# Nanobody substitutions against an archaeal HIT domain-containing protein

The target was a HIT domain-containing protein from Archaea.

Target sequence: MNCIFCKIVKKEIPAKIIFETEKSLAFMDAFPLAKGHSLVVTKTHYEKVQDISKEDNADLFETVRRTISKVDKITDATLLAVHNGKQSGQEVPHVHVHLIPRSSEDSAGPVHSMFPNPPQLSDKDIQTIYEKLKES

Starting nanobody, numbered sequentially along the chain: EVQLQASGGGLVQAGGSLRLSCAASRSDFELLIFGWYRQAPGKQRELVASISIAGRTRYPDSVKGRFAISRDNAENTVYLQMNSLKPEDTAVYYCNTAVTAAVSFWGQGTQVTVSS

Structure prediction before any mutation:
Amino acid sequence: MNCIFCKIVKKEIPAKIIFETEKSLAFMDAFPLAKGHSLVVTKTHYEKVQDISKEDNADLFETVRRTISKVDKITDATLLAVHNGKQSGQEVPHVHVHLIPRSSEDSAGPVHSMFPNPPQLSDKDIQTIYEKLKES
Amino acid sequence: EVQLQASGGGLVQAGGSLRLSCAASRSDFELLIFGWYRQAPGKQRELVASISIAGRTRYPDSVKGRFAISRDNAENTVYLQMNSLKPEDTAVYYCNTAVTAAVSFWGQGTQVTVSS
């Protein structure tokens, strides 16, 4: 498999490993957005979050929880982000959770500042979308 | 193992342009993130452009709007287009790819000299 995260999990490529569990691996990002920017990946190759088995998903977010305790030593606040799917910004098609240290002094905003043009939705639009989201 | 060959440096007048090239010697080029760095005498090496796997670019304020990084996955080559060059852009320029925080590969530098 030609996946950089799979190679890191298999120890075929060295990484700065922060924490490891049975099903997950945490390591430093190679092109960090902030000092201490880290990734937590599933050891099994899953492309999207909804594809993760129940057991592996539970391990992933427990590993995230424990890794955040380490990352919060940098700035006491961590932005968690998952790009789930290519259109959301997922560049490596393997589930990874970004842990990005944030401070009041950085030039980045919260998630809502990424979207300067929020949609204008009528009550009818909202109802239609709601019904679609509730479908099995 | 990635081998990188940077070229295209030279002497240019202020306000001029240069295009640097960085050829990579691997078939998995499209899985790599690349950066261009520069180092002036007596200064620390600094990042001047980076390009992600999907082609997303980033620049520091000092070169934003003047420098453009691009990649050609078919030719395994990364480029740095440098426009509106200033004497303070004089430096040795390096291309780099970092696979992980523990593993990076550097090309040989190419000298860029901008005369006033």
């Amino acid at each position: 498999m030609n996946c950089i995260f799979c190679k890191i999990v298999k120890k075929e490529i060295p990484a700065k490993i922060i924490f490891e569990t049975e099903k997950s691996l945490a390591f430093m990002d190679a092109f960090p957005l902030a000092k201490g920017h880290s990734l937590v990946v599933t050891k099994t190759h899953y492309e999207k979050v909804q594809d993760i088995s129940k057991e592996d998903n539970a391990d992933l977010f427990e590993t995230v929880r424990r890794t955040i305790s380490k990352v919060d030593k940098i700035t006491d606040a961590t932005l968690l982000a998952v790009h789930n799917g290519k259109q959301s910004g997922q560049e490596v098609p393997h589930v990874h959770v970004h842990l990005i240290p944030r401070s009041s002094e950085d030039s980045a905003g919260p998630v809502h500042s990424m979207f300067p043009n929020p949609p204008q939705l009528s009550d009818k639009d909202i109802q239609t979308i709601y019904e679609k989201l509730k479908e099995s | 193992e990635v081998q990188l060959q940077a070229s295209g440096g030279g002497l240019v007048q202020a306000g001029g342009s240069l295009r640097l090239s960085c050829a990579a010697s691997r078939s998995d080029f499209e899985l790599l993130i690349f950066g261009w760095y520069r180092q002036a005498p007596g200064k620390q090496r600094e990042l001047v452009a980076s390009i992600s796997i999907a082609g997303r670019t980033r620049y520091p304020d000092s070169v934003k709007g003047r420098f453009a990084i691009s990649r050609d996955n078919a030719e395994n080559t990364v480029y740095l287009q440098m426009n509106s060059l200033k004497p303070e852009d004089t430096a040795v320029y390096y291309c780099n790819t970092a696979v992980t925080a523990a593993v990076s590969f550097w090309g040989q530098g190419t000298q860029v000299t901008v005369s006033s």

Every structure here was computed, and every statement about binding rests on a prediction rather than a measurement.

## Step 1: Ile33→Leu and Ala101→Ser

Together, Ile33→Leu in CDR1 and Ala101→Ser in CDR3 sharply decreased predicted affinity. In the starting nanobody, Ile33 rested against the target's Phe31, and Ala101 against its Lys16 and Met28. The variant could not be placed reliably on the target. Shifting a branch point or adding a hydroxyl could each have disturbed a close nonpolar fit, but their effects could not be separated.

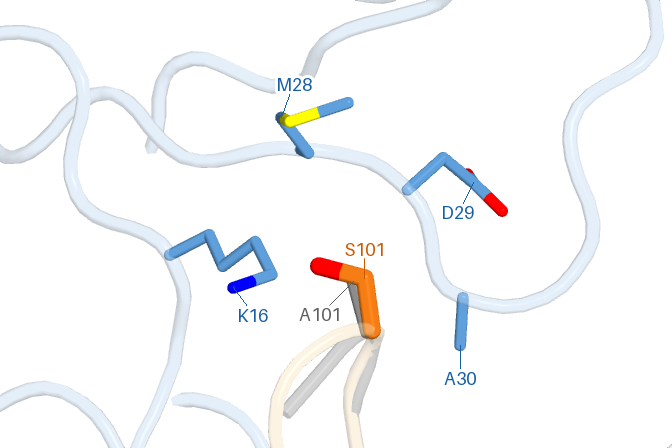
Ala101→Ser near target Lys16, Met28, Asp29 and Ala30, with the old side chain gray, the new one orange and target residues blue. Throughout, dashed lines are the polar contacts of just the one model drawn; the text goes by what most predictions agree on, which may be fewer bonds.

## Step 2: Arg58→Leu

Arg58→Leu in CDR2 left predicted affinity essentially unchanged. The arginine had only grazed the target's Pro32 and Leu33, and leucine brushed Leu33 alone. Such glancing contact probably contributed little either way, and the parent sequence kept its arginine.

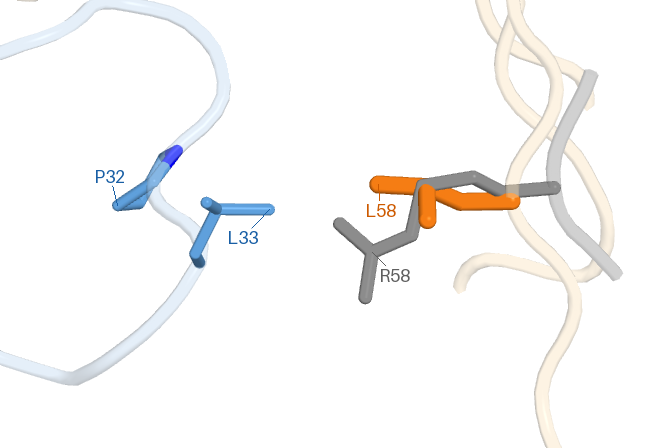
Arg58→Leu beside target Pro32 and Leu33.

## Step 3: Ser52→Ala

With Ser52→Ala in CDR2, predicted affinity fell steeply. The serine had hydrogen-bonded to Glu91, on a target loop, and without it no dependable binding geometry emerged. Alanine differs only in lacking the hydroxyl, which suggests that this group was an important partner for the glutamate.

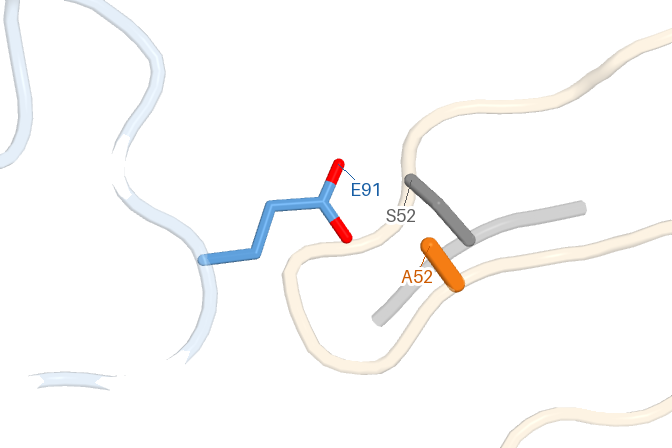
Ser52→Ala beside target Glu91.

## Step 4: Val99→Leu

Val99→Leu in CDR3 increased predicted affinity. Valine had lain against the target's Ile13, whereas leucine reached Ile4 in a target helix. Elsewhere, the binder's Arg58 settled against target Leu33. The longer, flexible hydrocarbon side chain may have suited this patch of isoleucines better. The variant became the parent sequence.

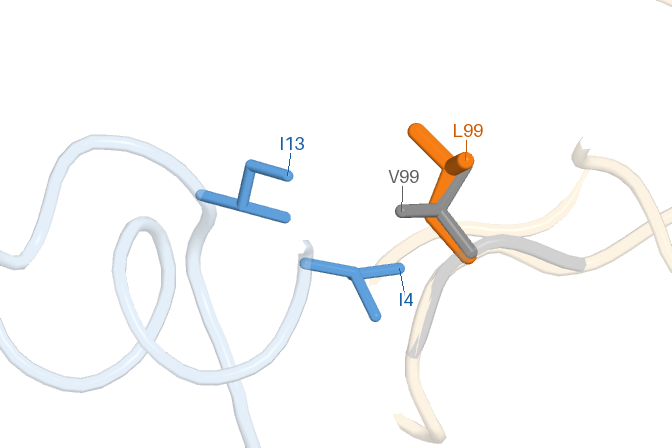
Val99→Leu with target Ile4 and Ile13.

## Step 5: Leu99→Phe

A large decrease in predicted affinity followed Leu99→Phe. The ring kept leucine's contact with target Ile4 and added Ile13. The binder's Leu31 also gained contact with target Asn2, while its Arg56 stopped packing against target Glu91. These contacts did not readily explain so large a drop, though a rigid, bulky ring may have fitted less comfortably than leucine. Leu99 stayed.

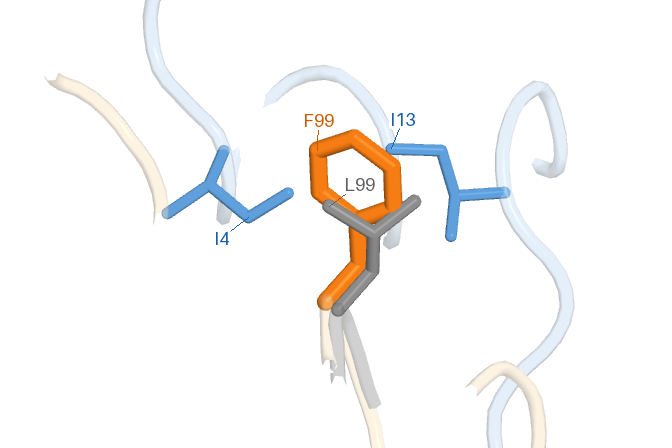
Leu99→Phe with target Ile4 and Ile13.

## Step 6: Val103→Met

Val103→Met in CDR3 lowered predicted affinity substantially. Both side chains leaned on the target's Pro14, so the contacts offered no explanation. One possibility is that compact, β-branched valine supported the shape of CDR3 better than flexible methionine.

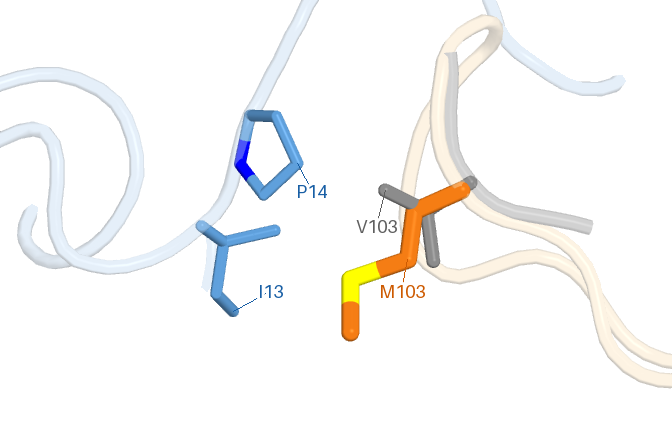
Val103→Met near target Ile13 and Pro14.

## Step 7: Ala102→Tyr

After Ala102→Tyr in CDR3, predicted affinity decreased markedly. The alanine had nestled against the target loop formed by Pro14, Ala15 and Lys16, but the tyrosine variant's position on the target was uncertain. Where a methyl group already sat so close to a loop, there was probably no room for an aromatic ring.

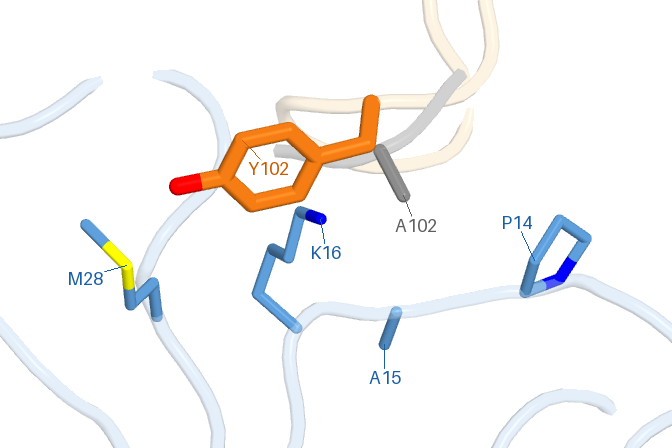
Ala102→Tyr near target Pro14, Ala15, Lys16 and Met28.

## Step 8: Ala54→His

Ala54→His in CDR2 produced a steep decline in predicted affinity. Ala54 had both touched the target's Glu91 and hydrogen-bonded to it through the backbone. With histidine, the modelled complex was unreliable. Histidine can pair with a carboxylate, but here its bulk may have kept the glutamate from approaching the binder's backbone.

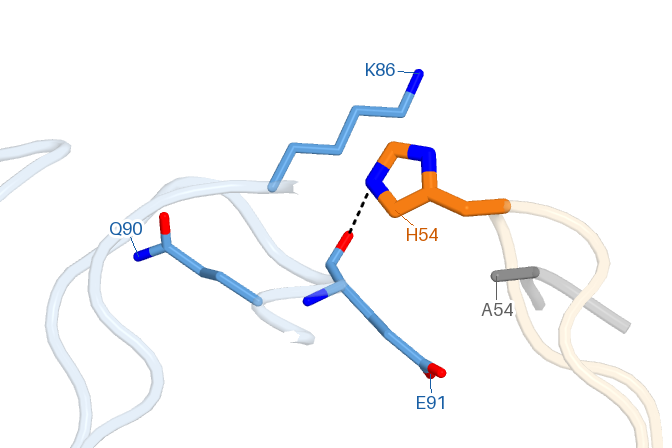
Ala54→His near target Lys86, Gln90 and Glu91.

## Step 9: Arg58→Trp

Predicted affinity decreased with Arg58→Trp. In the current parent sequence, Arg58 lay against target Leu33, whereas tryptophan found no consistent partner. The binder's Arg56 also lost its packing against target Glu91. Since leucine had been tolerated in an earlier background, the indole's size and rigidity seemed a likelier cause than the missing charge.

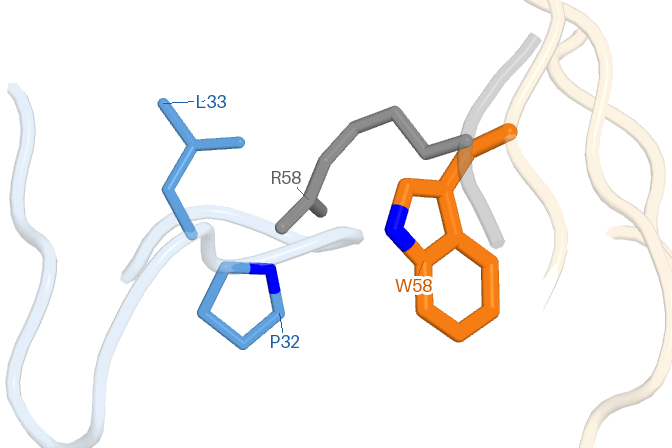
Arg58→Trp beside target Pro32 and Leu33.

## Step 10: Ile33→Gly and Leu99→Ile

Pairing Ile33→Gly in CDR1 with Leu99→Ile in CDR3 greatly decreased predicted affinity. The original residues had contacted the target's Phe31 and Ile4, respectively, and the variant yielded no trustworthy complex. Glycine may have left a gap beside the ring, or isoleucine may have lacked leucine's fit. Neither substitution was tried alone, and both were discarded.

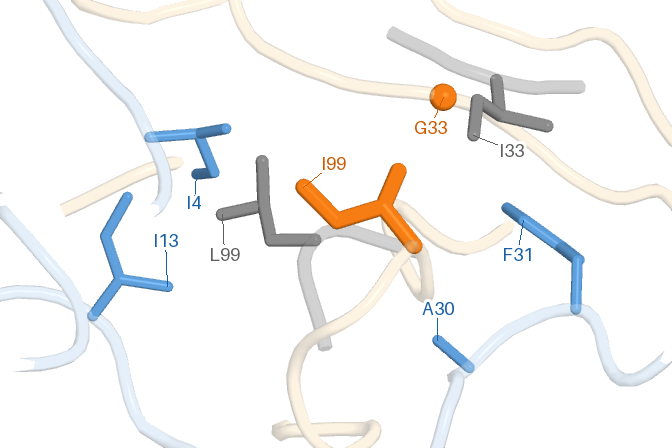
Ile33→Gly and Leu99→Ile with target Ile4, Ile13, Ala30 and Phe31.

## Step 11: Ala98→Val

Ala98→Val in CDR3 cut predicted affinity sharply. Alanine had sat against the ring of target Phe31, and with valine the prediction failed to settle on a placement. Both residues are nonpolar, so the likely difficulty was the extra branching in a space already filled.

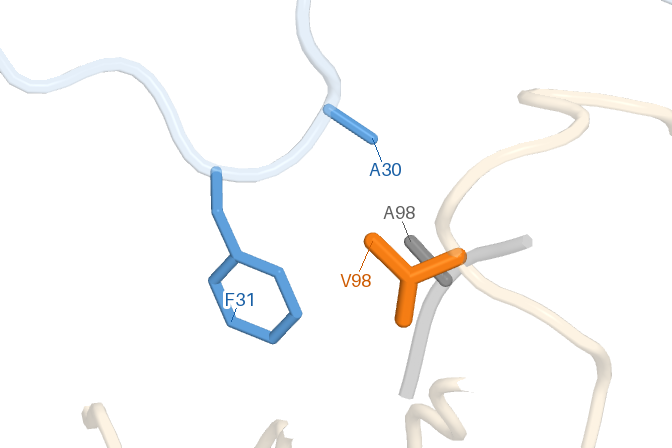
Ala98→Val beside target Ala30 and Phe31.

## Step 12: Gly35→Asp

With Gly35→Asp in CDR1, predicted affinity went down. Glycine had scarcely reached target Phe31, while aspartate pressed against it. The binder's Thr100 gained contact with target Ile13, but its Ser50 lost Phe31 and its Arg58 lost target Leu33. Burying a carboxylate against a nonpolar ring probably cost more than the new contacts returned.

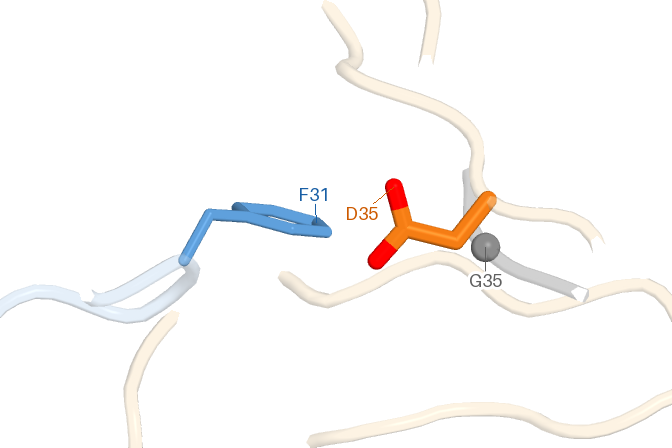
Gly35→Asp beside target Phe31.

## Step 13: Ser52→Asn

Ser52→Asn brought a large decrease in predicted affinity. Serine's hydrogen bond to target Glu91 gave way to a complex too uncertain to interpret. Asparagine can also donate hydrogen bonds, but from farther out. Taken with the alanine result, this suggested that the position needed both a donor and serine's short reach.

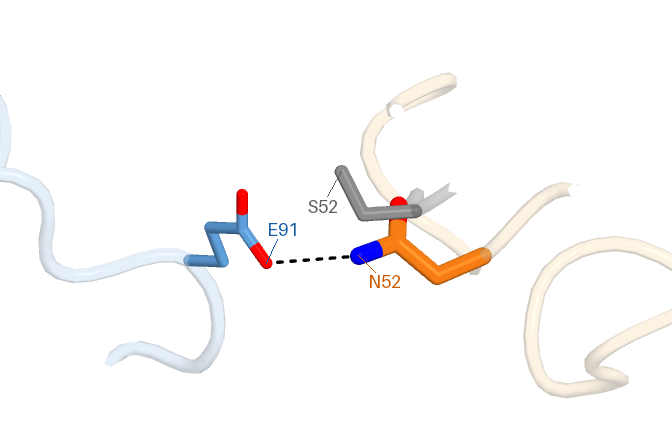
Ser52→Asn beside target Glu91.

## Step 14: Thr100→Ser

Thr100→Ser in CDR3 raised predicted affinity. Threonine had touched the target's Ile8, Pro14 and Ala15 and hydrogen-bonded to the Pro14 backbone. Serine kept that bond and the Ala15 contact but gave up the other packing. The binder's Ser50 and Arg56 also stopped packing against target Phe31 and Glu91, respectively. These losses did not account for the improvement, although removing a methyl group may have eased crowding around the hydrogen bond. Ser100 joined Leu99 in the parent sequence.

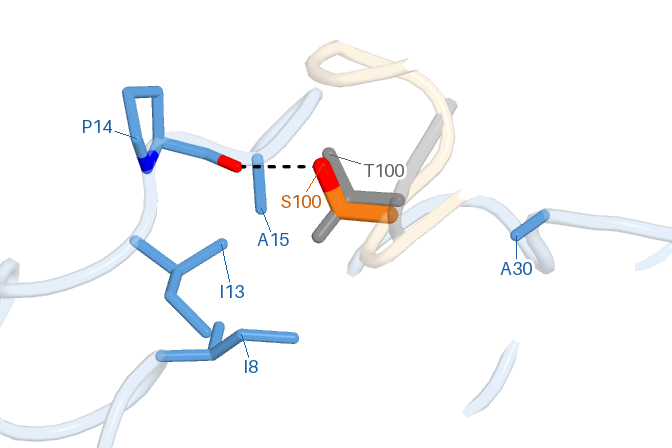
Thr100→Ser with target Ile8, Ile13, Pro14, Ala15 and Ala30.

## Step 15: Ile33→Thr and Asn96→Phe

Made together, Ile33→Thr in CDR1 and Asn96→Phe in CDR3 increased predicted affinity. Threonine preserved isoleucine's contact with target Phe31, and phenylalanine packed against the same ring, which asparagine had only skimmed. The binder's Arg58 lost a hydrogen bond to the backbone of target Pro32. Aromatic packing may have helped, perhaps with the smaller threonine making room, but neither substitution could be credited alone. Both were kept.

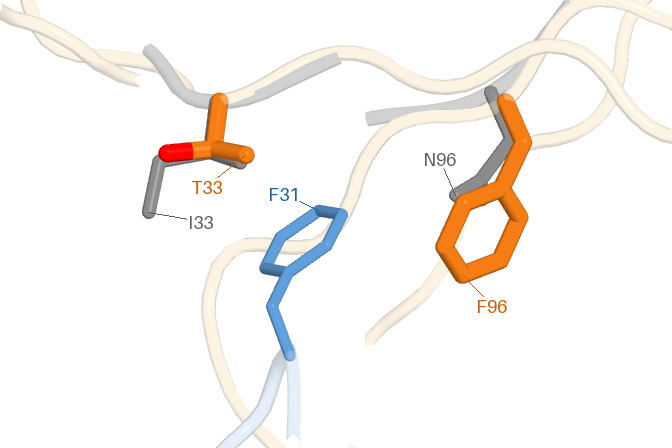
Ile33→Thr and Asn96→Phe around target Phe31.

## What the target wants from a binder

The best design carried Ile33→Thr, Asn96→Phe, Val99→Leu and Thr100→Ser. Its predicted affinity was far higher than the starting nanobody's, and its interface was modelled with confidence.

Final sequence: EVQLQASGGGLVQAGGSLRLSCAASRSDFELLTFGWYRQAPGKQRELVASISIAGRTRYPDSVKGRFAISRDNAENTVYLQMNSLKPEDTAVYYCFTALSAAVSFWGQGTQVTVSS

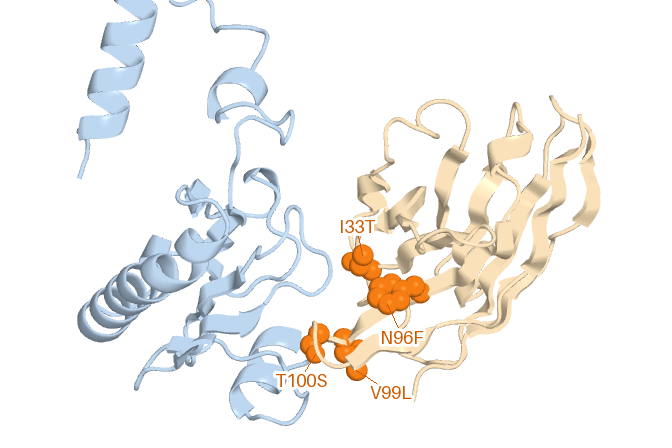
The final complex, with the target pale blue, the binder pale orange and side chains that differ from the start shown as orange spheres.

At target Glu91, the predictions favored a compact CDR2. The glutamate was held by the Ser52 hydroxyl, the backbone of Ile53 and Ala54, and a salt bridge from Arg56. Serine suited position 52 and alanine position 54, while Arg56 was never varied.

Around target Phe31, they favored uncharged, closely fitted neighbors: Thr33 and Phe96 as a pair, a small alanine at 98, and glycine over aspartate at 35.

Along the target loop from Ile13 to Lys16, the preferred CDR3 side chains were mostly small. Ser100 hydrogen-bonded to the Pro14 backbone, Ala101 met Lys16 and Met28, and Ala102 and Val103 lay against the loop. Position 99 did best with leucine, which contacted target Ile13 rather than Ile4 in the final model.

The predictions argued against removing the hydroxyl at binder position 52, placing a negative charge beside target Phe31, and adding bulk at binder positions 54, 98 and 102. Methionine at 103 and aromatic rings at 58 and 99 were also disfavored. On this surface, touching more target residues was no guarantee of higher predicted affinity.